A nanobody against a Pedobacter 4'-phosphopantetheinyl transferase

The target is a 4'-phosphopantetheinyl transferase family protein from an unclassified Pedobacter, possibly a single domain of it. The starting design is a 125-residue nanobody. Every structure and binding outcome here is computed rather than measured.

Target sequence: MIGNDIVDLRKAEKESNWRRPGYLEKLFTPEEQAMIQSAALPDQMVWLLWSMKESAYKIMSRRRNLRSFAPRKLVCRHLNLTEQSAAGQVTYEQDQYYTSSIVNPGYVYTIACEHKDDLAKVHSIISPPHSNYAYSLSGSVSHHGRYLALADLSL

Starting nanobody: QVQLQESGGGLVQAGGSLRLSCAASGRTSSIFVMGWFRQAPGKEREFVAAIRWDGRSTKYVDSVKGRFTISRDNSKNTVYLEMNSLKPEDTAVYYCGASTNWFLVGGKVEGYSYWGQGTQVTVSS

Folding the sequences together gives this model.
Amino acid sequence: MIGNDIVDLRKAEKESNWRRPGYLEKLFTPEEQAMIQSAALPDQMVWLLWSMKESAYKIMSRRRNLRSFAPRKLVCRHLNLTEQSAAGQVTYEQDQYYTSSIVNPGYVYTIACEHKDDLAKVHSIISPPHSNYAYSLSGSVSHHGRYLALADLSL
Amino acid sequence: QVQLQESGGGLVQAGGSLRLSCAASGRTSSIFVMGWFRQAPGKEREFVAAIRWDGRSTKYVDSVKGRFTISRDNSKNTVYLEMNSLKPEDTAVYYCGASTNWFLVGGKVEGYSYWGQGTQVTVSS
Repeated sequence: MIGNDIVDLRKAEKESNWRRPGYLEKLFTPEEQAMIQSAALPDQMVWLLWSMKESAYKIMSRRRNLRSFAPRKLVCRHLNLTEQSAAGQVTYEQDQYYTSSIVNPGYVYTIACEHKDDLAKVHSIISPPHSNYAYSLSGSVSHHGRYLALADLSL
Repeated sequence: QVQLQESGGGLVQAGGSLRLSCAASGRTSSIFVMGWFRQAPGKEREFVAAIRWDGRSTKYVDSVKGRFTISRDNSKNTVYLEMNSLKPEDTAVYYCGASTNWFLVGGKVEGYSYWGQGTQVTVSS
């Protein structure tokens, strides 16, 4: 099972003031807050961590038939940062999800899998709004602002 | 691949002004930050100013705050350094740098992957 999340950084800026007091404490663990505060580009880091939680939640909510999103309980761990990308993990209780992300100036895009080896098998398409597309039964869809993202697990 | 070309250097008297330009070409959609650095003879390359590609924030070395302004033009992929109240100690080769590395960028040379060839600024007393 896979999840995805795309964040349009320009739309996120208009919709959210994450710098206001209390915002980060409500959504992020102290360790995650420290990562944001020390980041060279804090906006990219905020939305990376958020998209990791959201992509993992899509799997968890379908697996557990759960409708409650608790961002602080979806703990981001083991970030490995590279140029324009990131890899990491999200932990919820005894469950663990593996993430891979694209980080660029316009957006942050994250996929999550239950199994690490499945990350390399995920096929993603990020489209402008005019594209027609087919959604597979094993896939995930995310839409934010200028971006439509489709992810599917290939056999 | 990003290519950078500086222009606008020259000779100016102390108290004068210059405007440097840096034109970016190639894969500019991957640029997170552009910056200006300078190098005087016998010294290491030093940070001057940086701007996020989306224009939302700027950073300056303390010695130029209030005198220099970094800005950008979205439509031309160009960054400017407006230098006012110039002093003889501002004399250096000025380099434009671009960073495609989102986690190492800042006021440090190591965070910049692409550089121009430099433009000479000379401030006479």

Residues are numbered sequentially along each chain, without an antibody numbering scheme. From the nanobody's CDR3, W102 lies against target Q44, M45, L48, L81, Q84 and V103, with T100, F103 and V105 making contacts nearby. CDR1 contributes F32, while R52 and R56 in CDR2 form salt bridges. Each step makes substitutions in the template, meaning the best design so far, and is compared with it.

Step 1. Binder R56 lies against target E13 and forms a salt bridge with it. If you tried R56->N, what outcome for binding would you anticipate?

Prediction: A large decline. The variant has no reliable docking position. Asparagine is shorter and uncharged, so the loss of arginine's reach or charge may be responsible.

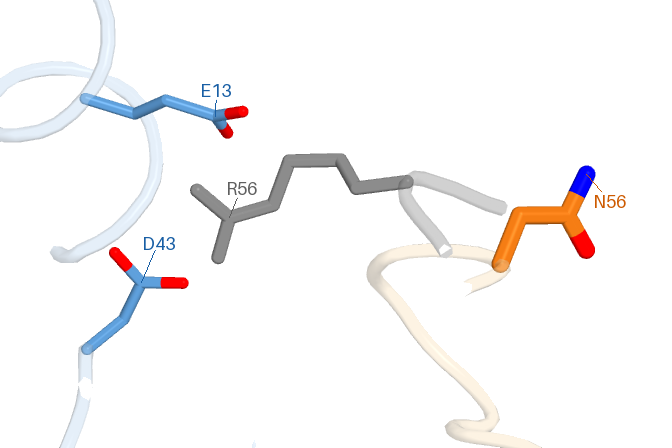
R56->N near target E13 and D43, with the old side chain gray, the new one orange and target residues blue. Here and below, any dashes link polar atoms that lie close in one sampled model; only those that persist from model to model count as bonds in the text.

Step 2. Binder S30, in CDR1, only grazes target Q84 and P105. Is the nanobody predicted to bind worse than the template after S30->F?

Prediction: Yes, far worse. No convincing complex emerges. A bulky aromatic ring may be hard to accommodate where a small polar side chain sat.

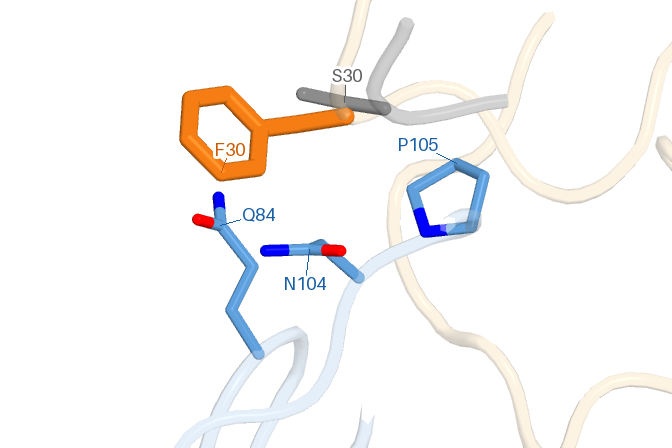
S30->F with target Q84, N104 and P105.

Step 3. Binder S57 has no stable contact with the target, while F103 rests on target L81 and T82. Compare the variant carrying S57->T and F103->W with the template: which is expected to bind more tightly?

Prediction: The template, by a wide margin. The variant's placement is uncertain, so there are no new contacts to explain the loss, and neither substitution can be singled out.

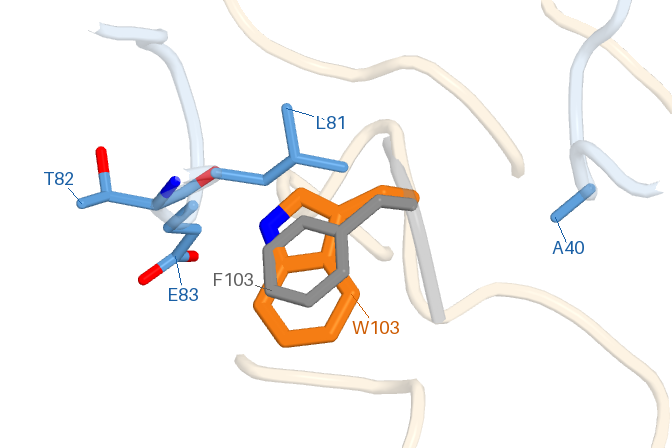
F103->W with target A40, L81, T82 and E83.

Step 4. Binder W102 fills a largely hydrophobic patch around target M45, L48, L81 and V103, and hydrogen-bonds to the backbone of T82 and S85. Briefly: W102->Y and binding?

Prediction: Impairs it severely. The nanobody no longer docks convincingly. Tyrosine is still aromatic, but probably cannot reproduce both the broad surface and the hydrogen-bond geometry of tryptophan's indole ring.

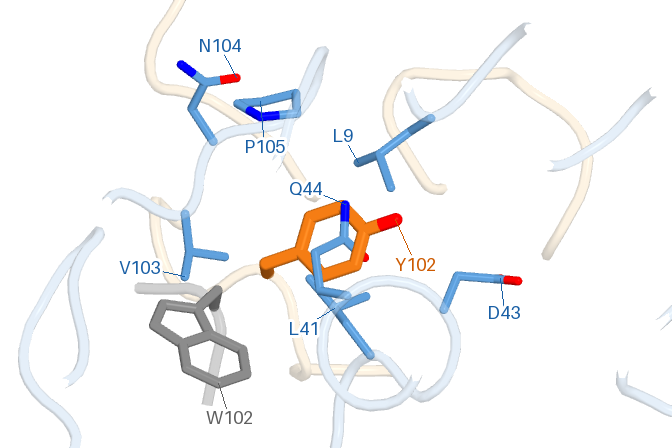
W102->Y laid onto the template's pose, with target L41, Q44, V103 and their neighbors.

Step 5. Binder S30 brushes target Q84 and P105, T100 hydrogen-bonds to E83, and F103 lies on L81 and T82. Do S30->N, T100->K and F103->W together disrupt the modelled association?

Prediction: Yes, association is strongly disrupted. No dependable binding arrangement is found, and the loss cannot be assigned to any one of the three.

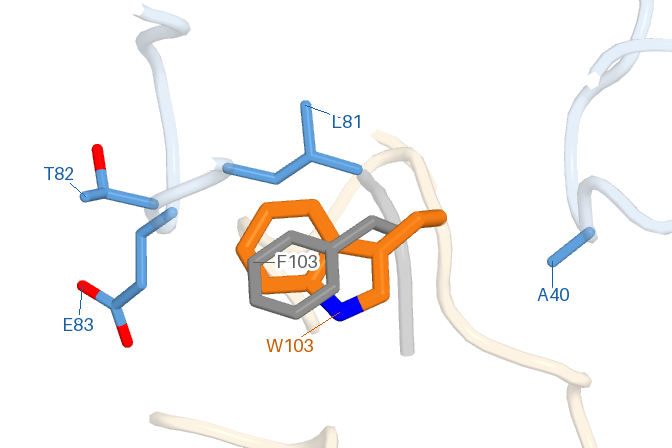
F103->W beside target A40, L81, T82 and E83.

Step 6. Binder F32 contacts target L41, Q44, V103, N104 and P105, and T100 has its hydrogen bond to E83. What would you anticipate for binding with F32->Y and T100->K?

Prediction: A steep decline. The position of the variant on the target is unresolved. An added hydroxyl and a longer, charged side chain may not suit the starting arrangement, though their effects are not separated.

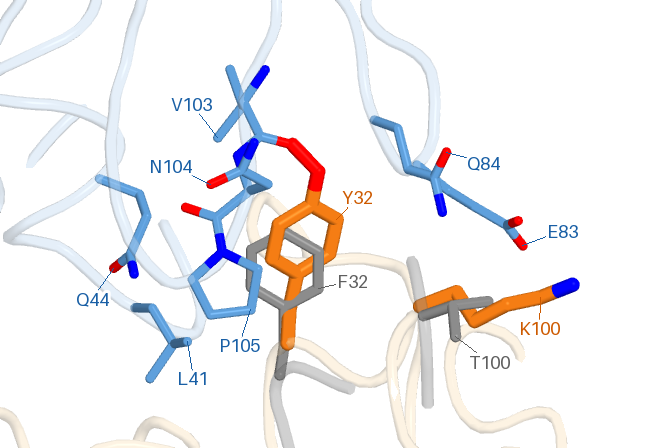
F32->Y and T100->K with target L41, Q44, E83, V103 and nearby residues.

Step 7. Binder I31 makes a glancing contact with target P105, and F103 sits against L81 and T82. Is the nanobody a worse predicted binder after I31->A and F103->I?

Prediction: Yes, much worse. It finds no trustworthy pose. Both side chains shrink, and position 103 loses its flat ring, so poorer packing at either site is plausible.

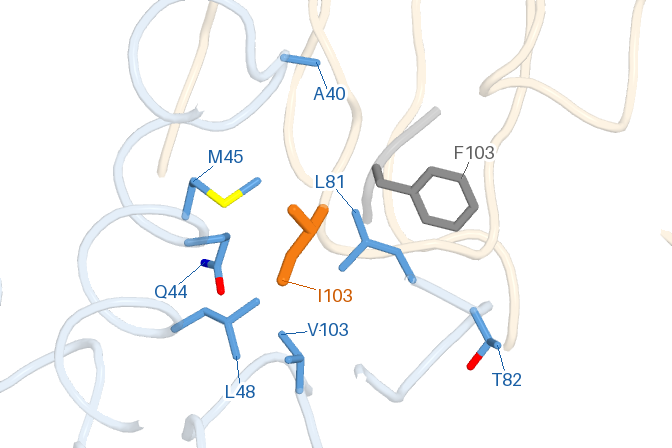
F103->I with target M45, L48, L81, T82 and surrounding residues.

Step 8. Binder F32 contacts target L41, Q44 and V103 through P105, and F103 covers L81 and T82. Binder R52 touches L41 and forms a salt bridge with D43, but is also close to the positively charged R19. Which is expected to bind more tightly, the template or a variant with F32->Y, R52->S and F103->W?

Prediction: The variant, by a wide margin, and it becomes the template. The nanobody shifts on the target. Y32 now rests on L41 alone, S52 meets A40, and W103 keeps L81 and T82. Binder W102 leaves L48 but gains packing on L41 and backbone-to-backbone hydrogen bonds with A40 and L41. The salt bridges to D43 and E13 are both gone.

Removing the long, charged R52 may let CDR3 settle against the target loop containing A40 and L41. F32->Y and F103->W each appeared in losing combinations without R52->S, which fits that idea, but no variant isolates its effect.

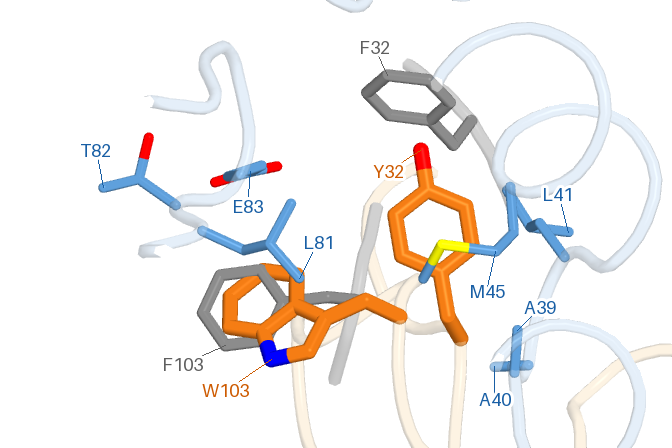
F103->W and F32->Y with target A40, L41, M45, L81, T82 and E83.

Step 9. In this template, binder T100 rests against target E83, while V105 sits on A40 and makes a backbone-to-backbone hydrogen bond with S38. Briefly: T100->N plus V105->W, and binding?

Prediction: Impairs it greatly. The complex loses its well-defined arrangement. Tryptophan may be too large for a place where the two backbones approach so closely, although T100->N could also contribute.

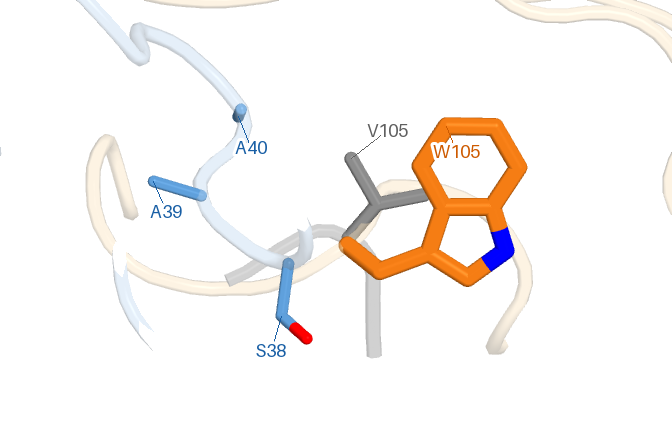
V105->W with target S38, A39 and A40.

Step 10. Binder S30 now has no lasting target contact, and S57 just skims target Q37 and A39. Do S30->N and S57->T disrupt the modelled association?

Prediction: No, association is promoted, and both substitutions enter the template. N30 stays clear of the target, and T57 skims the same residues, so the contacts do not explain the gain. Each belonged to a losing combination before the pose shifted, so context may matter.

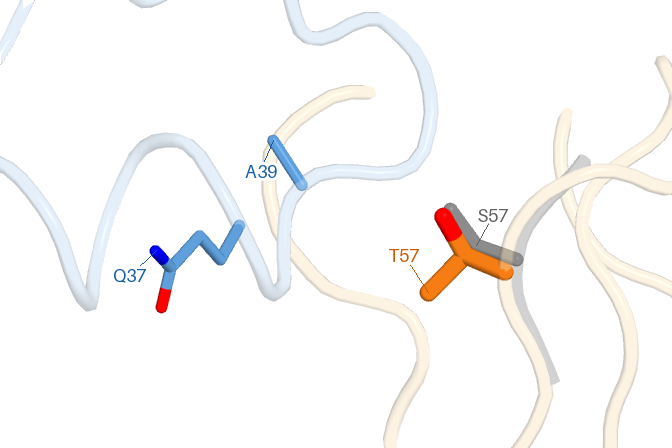
S57->T with target Q37 and A39.

Step 11. Binder R56 now lies near the like-charged target R19, and W103 rests on L81 and T82. If you tried R56->G with W103->F, what would you anticipate for binding?

Prediction: A large decline. G56 makes no consistent contact, and F103 still touches L81 and T82. Relieving the apparent charge repulsion is not enough to help this pair. The smaller ring may cover less surface, or glycine may loosen CDR2.

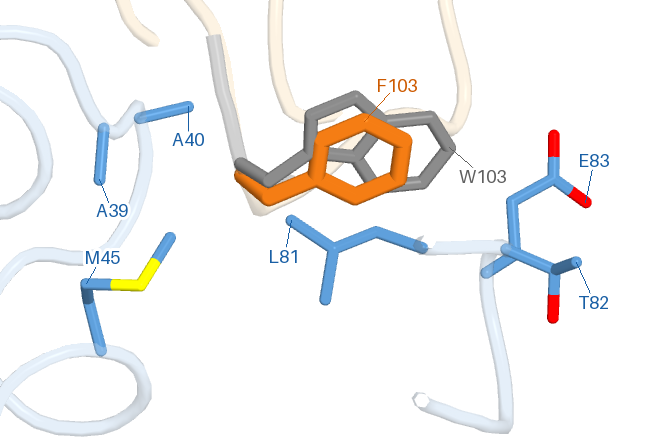
W103->F with target A40, M45, L81, T82 and E83.

Step 12. Binder V33, in CDR1, lightly touches target A40. Is predicted binding worse than the template's after V33->P?

Prediction: Yes, far worse. No credible docking position remains. Proline restricts the backbone and removes its amide hydrogen, which may distort the nanobody next to Y32.

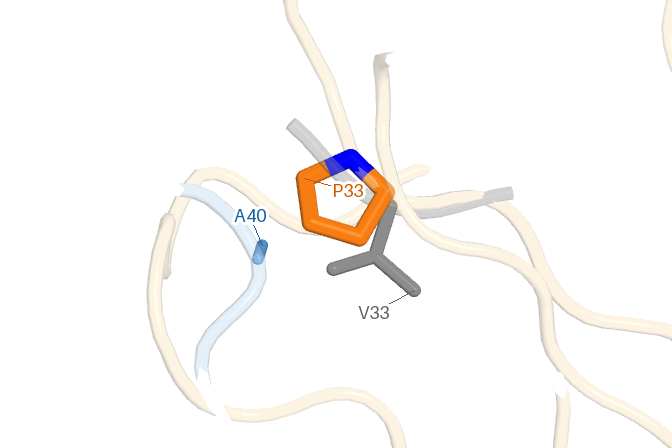
V33->P laid onto the template's pose, with target A40.

Step 13. Binder Y32 rests on target L41, D54 grazes A40, and R56 is near R19. Compare the template with a variant carrying Y32->V, D54->V and R56->Y: which is expected to bind more tightly?

Prediction: The template, by far. V32 still contacts L41, V54 only brushes it, and Y56 has no stable partner. Valine may cover L41 less well than an aromatic ring does. This is also another loss in which R56 is replaced, though the cause is not isolated.

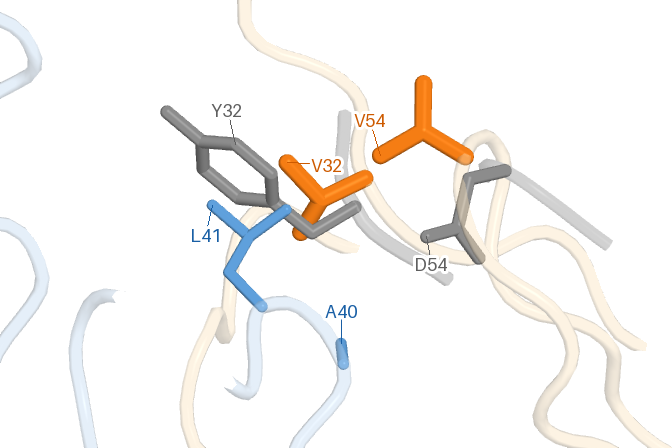
Y32->V and D54->V with target A40 and L41.

Step 14. Binder T57 makes faint contact with target Q37 and A39. Briefly: T57->Q and binding?

Prediction: Impairs it heavily. The variant cannot be placed with confidence. Serine and threonine both fit here in the shifted pose, so glutamine may be too long for the space.

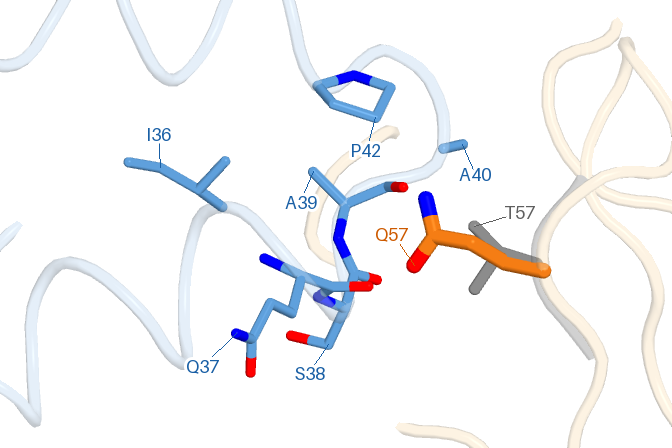
T57->Q laid onto the template's pose, with target I36 through A40 and P42.

Step 15. Binder T100 lies against target E83 and hydrogen-bonds to it. Does T100->K disrupt the modelled association?

Prediction: No, association is promoted, and the variant becomes the template. K100 still lies against E83, without the hydrogen bond. General attraction between lysine and glutamate may help, although no salt bridge appears. The same substitution was part of losing combinations in steps 5 and 6, with other partners and before the shift.

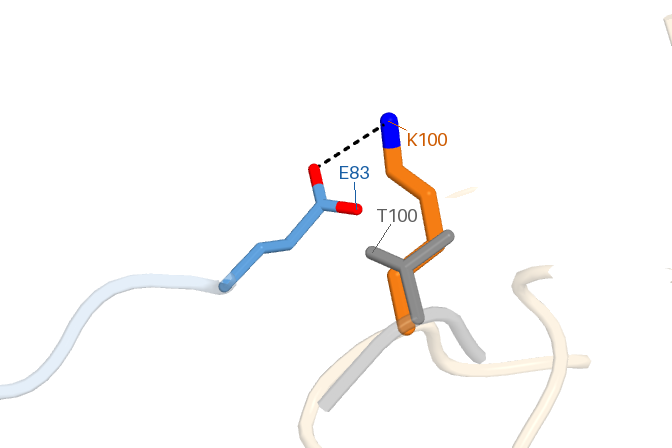
T100->K with target E83.

The best design overall is that of step 15, carrying S30->N, F32->Y, R52->S, S57->T, T100->K and F103->W. It is predicted to bind far better than the starting design, with a confidently modelled interface.

Final nanobody: QVQLQESGGGLVQAGGSLRLSCAASGRTSNIYVMGWFRQAPGKEREFVAAISWDGRTTKYVDSVKGRFTISRDNSKNTVYLEMNSLKPEDTAVYYCGASKNWWLVGGKVEGYSYWGQGTQVTVSS

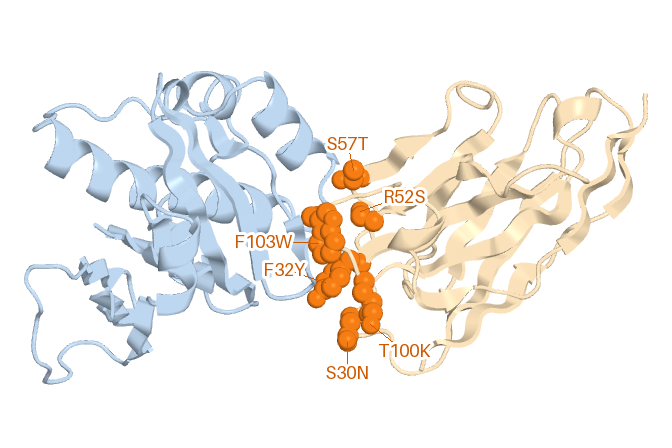
The whole final complex, with the target pale blue, the binder pale orange and side chains that differ from the start as orange spheres.

What does this target want from a binder? The predictions favor an interface centered on CDR3. Binder W102 supplies a broad aromatic surface against target L41, Q44, M45, L81, E83 and V103, and hydrogen-bonds to the backbones of A40, L41, T82 and E83. Beside it, the favored design has W103 on the strand residues L81 and T82, lysine at 100 next to the acidic E83, and a compact V105 whose backbone pairs with that of S38.

Around that center, the predictions favor an aromatic Y32 on target L41, a small S52 against A40, and a short side chain at binder position 57. They also favor keeping R56 despite its proximity to target R19, for reasons the final contacts leave unexplained. The evidence for positions 32, 52, 103 and 105 comes only from combined substitutions.

The single substitutions they most clearly disfavor are Y102, F30 and N56 in the starting pose, and P33 and Q57 in the shifted one. They also suggest caution with a bulky residue at 105 or a smaller one at 32 or 103.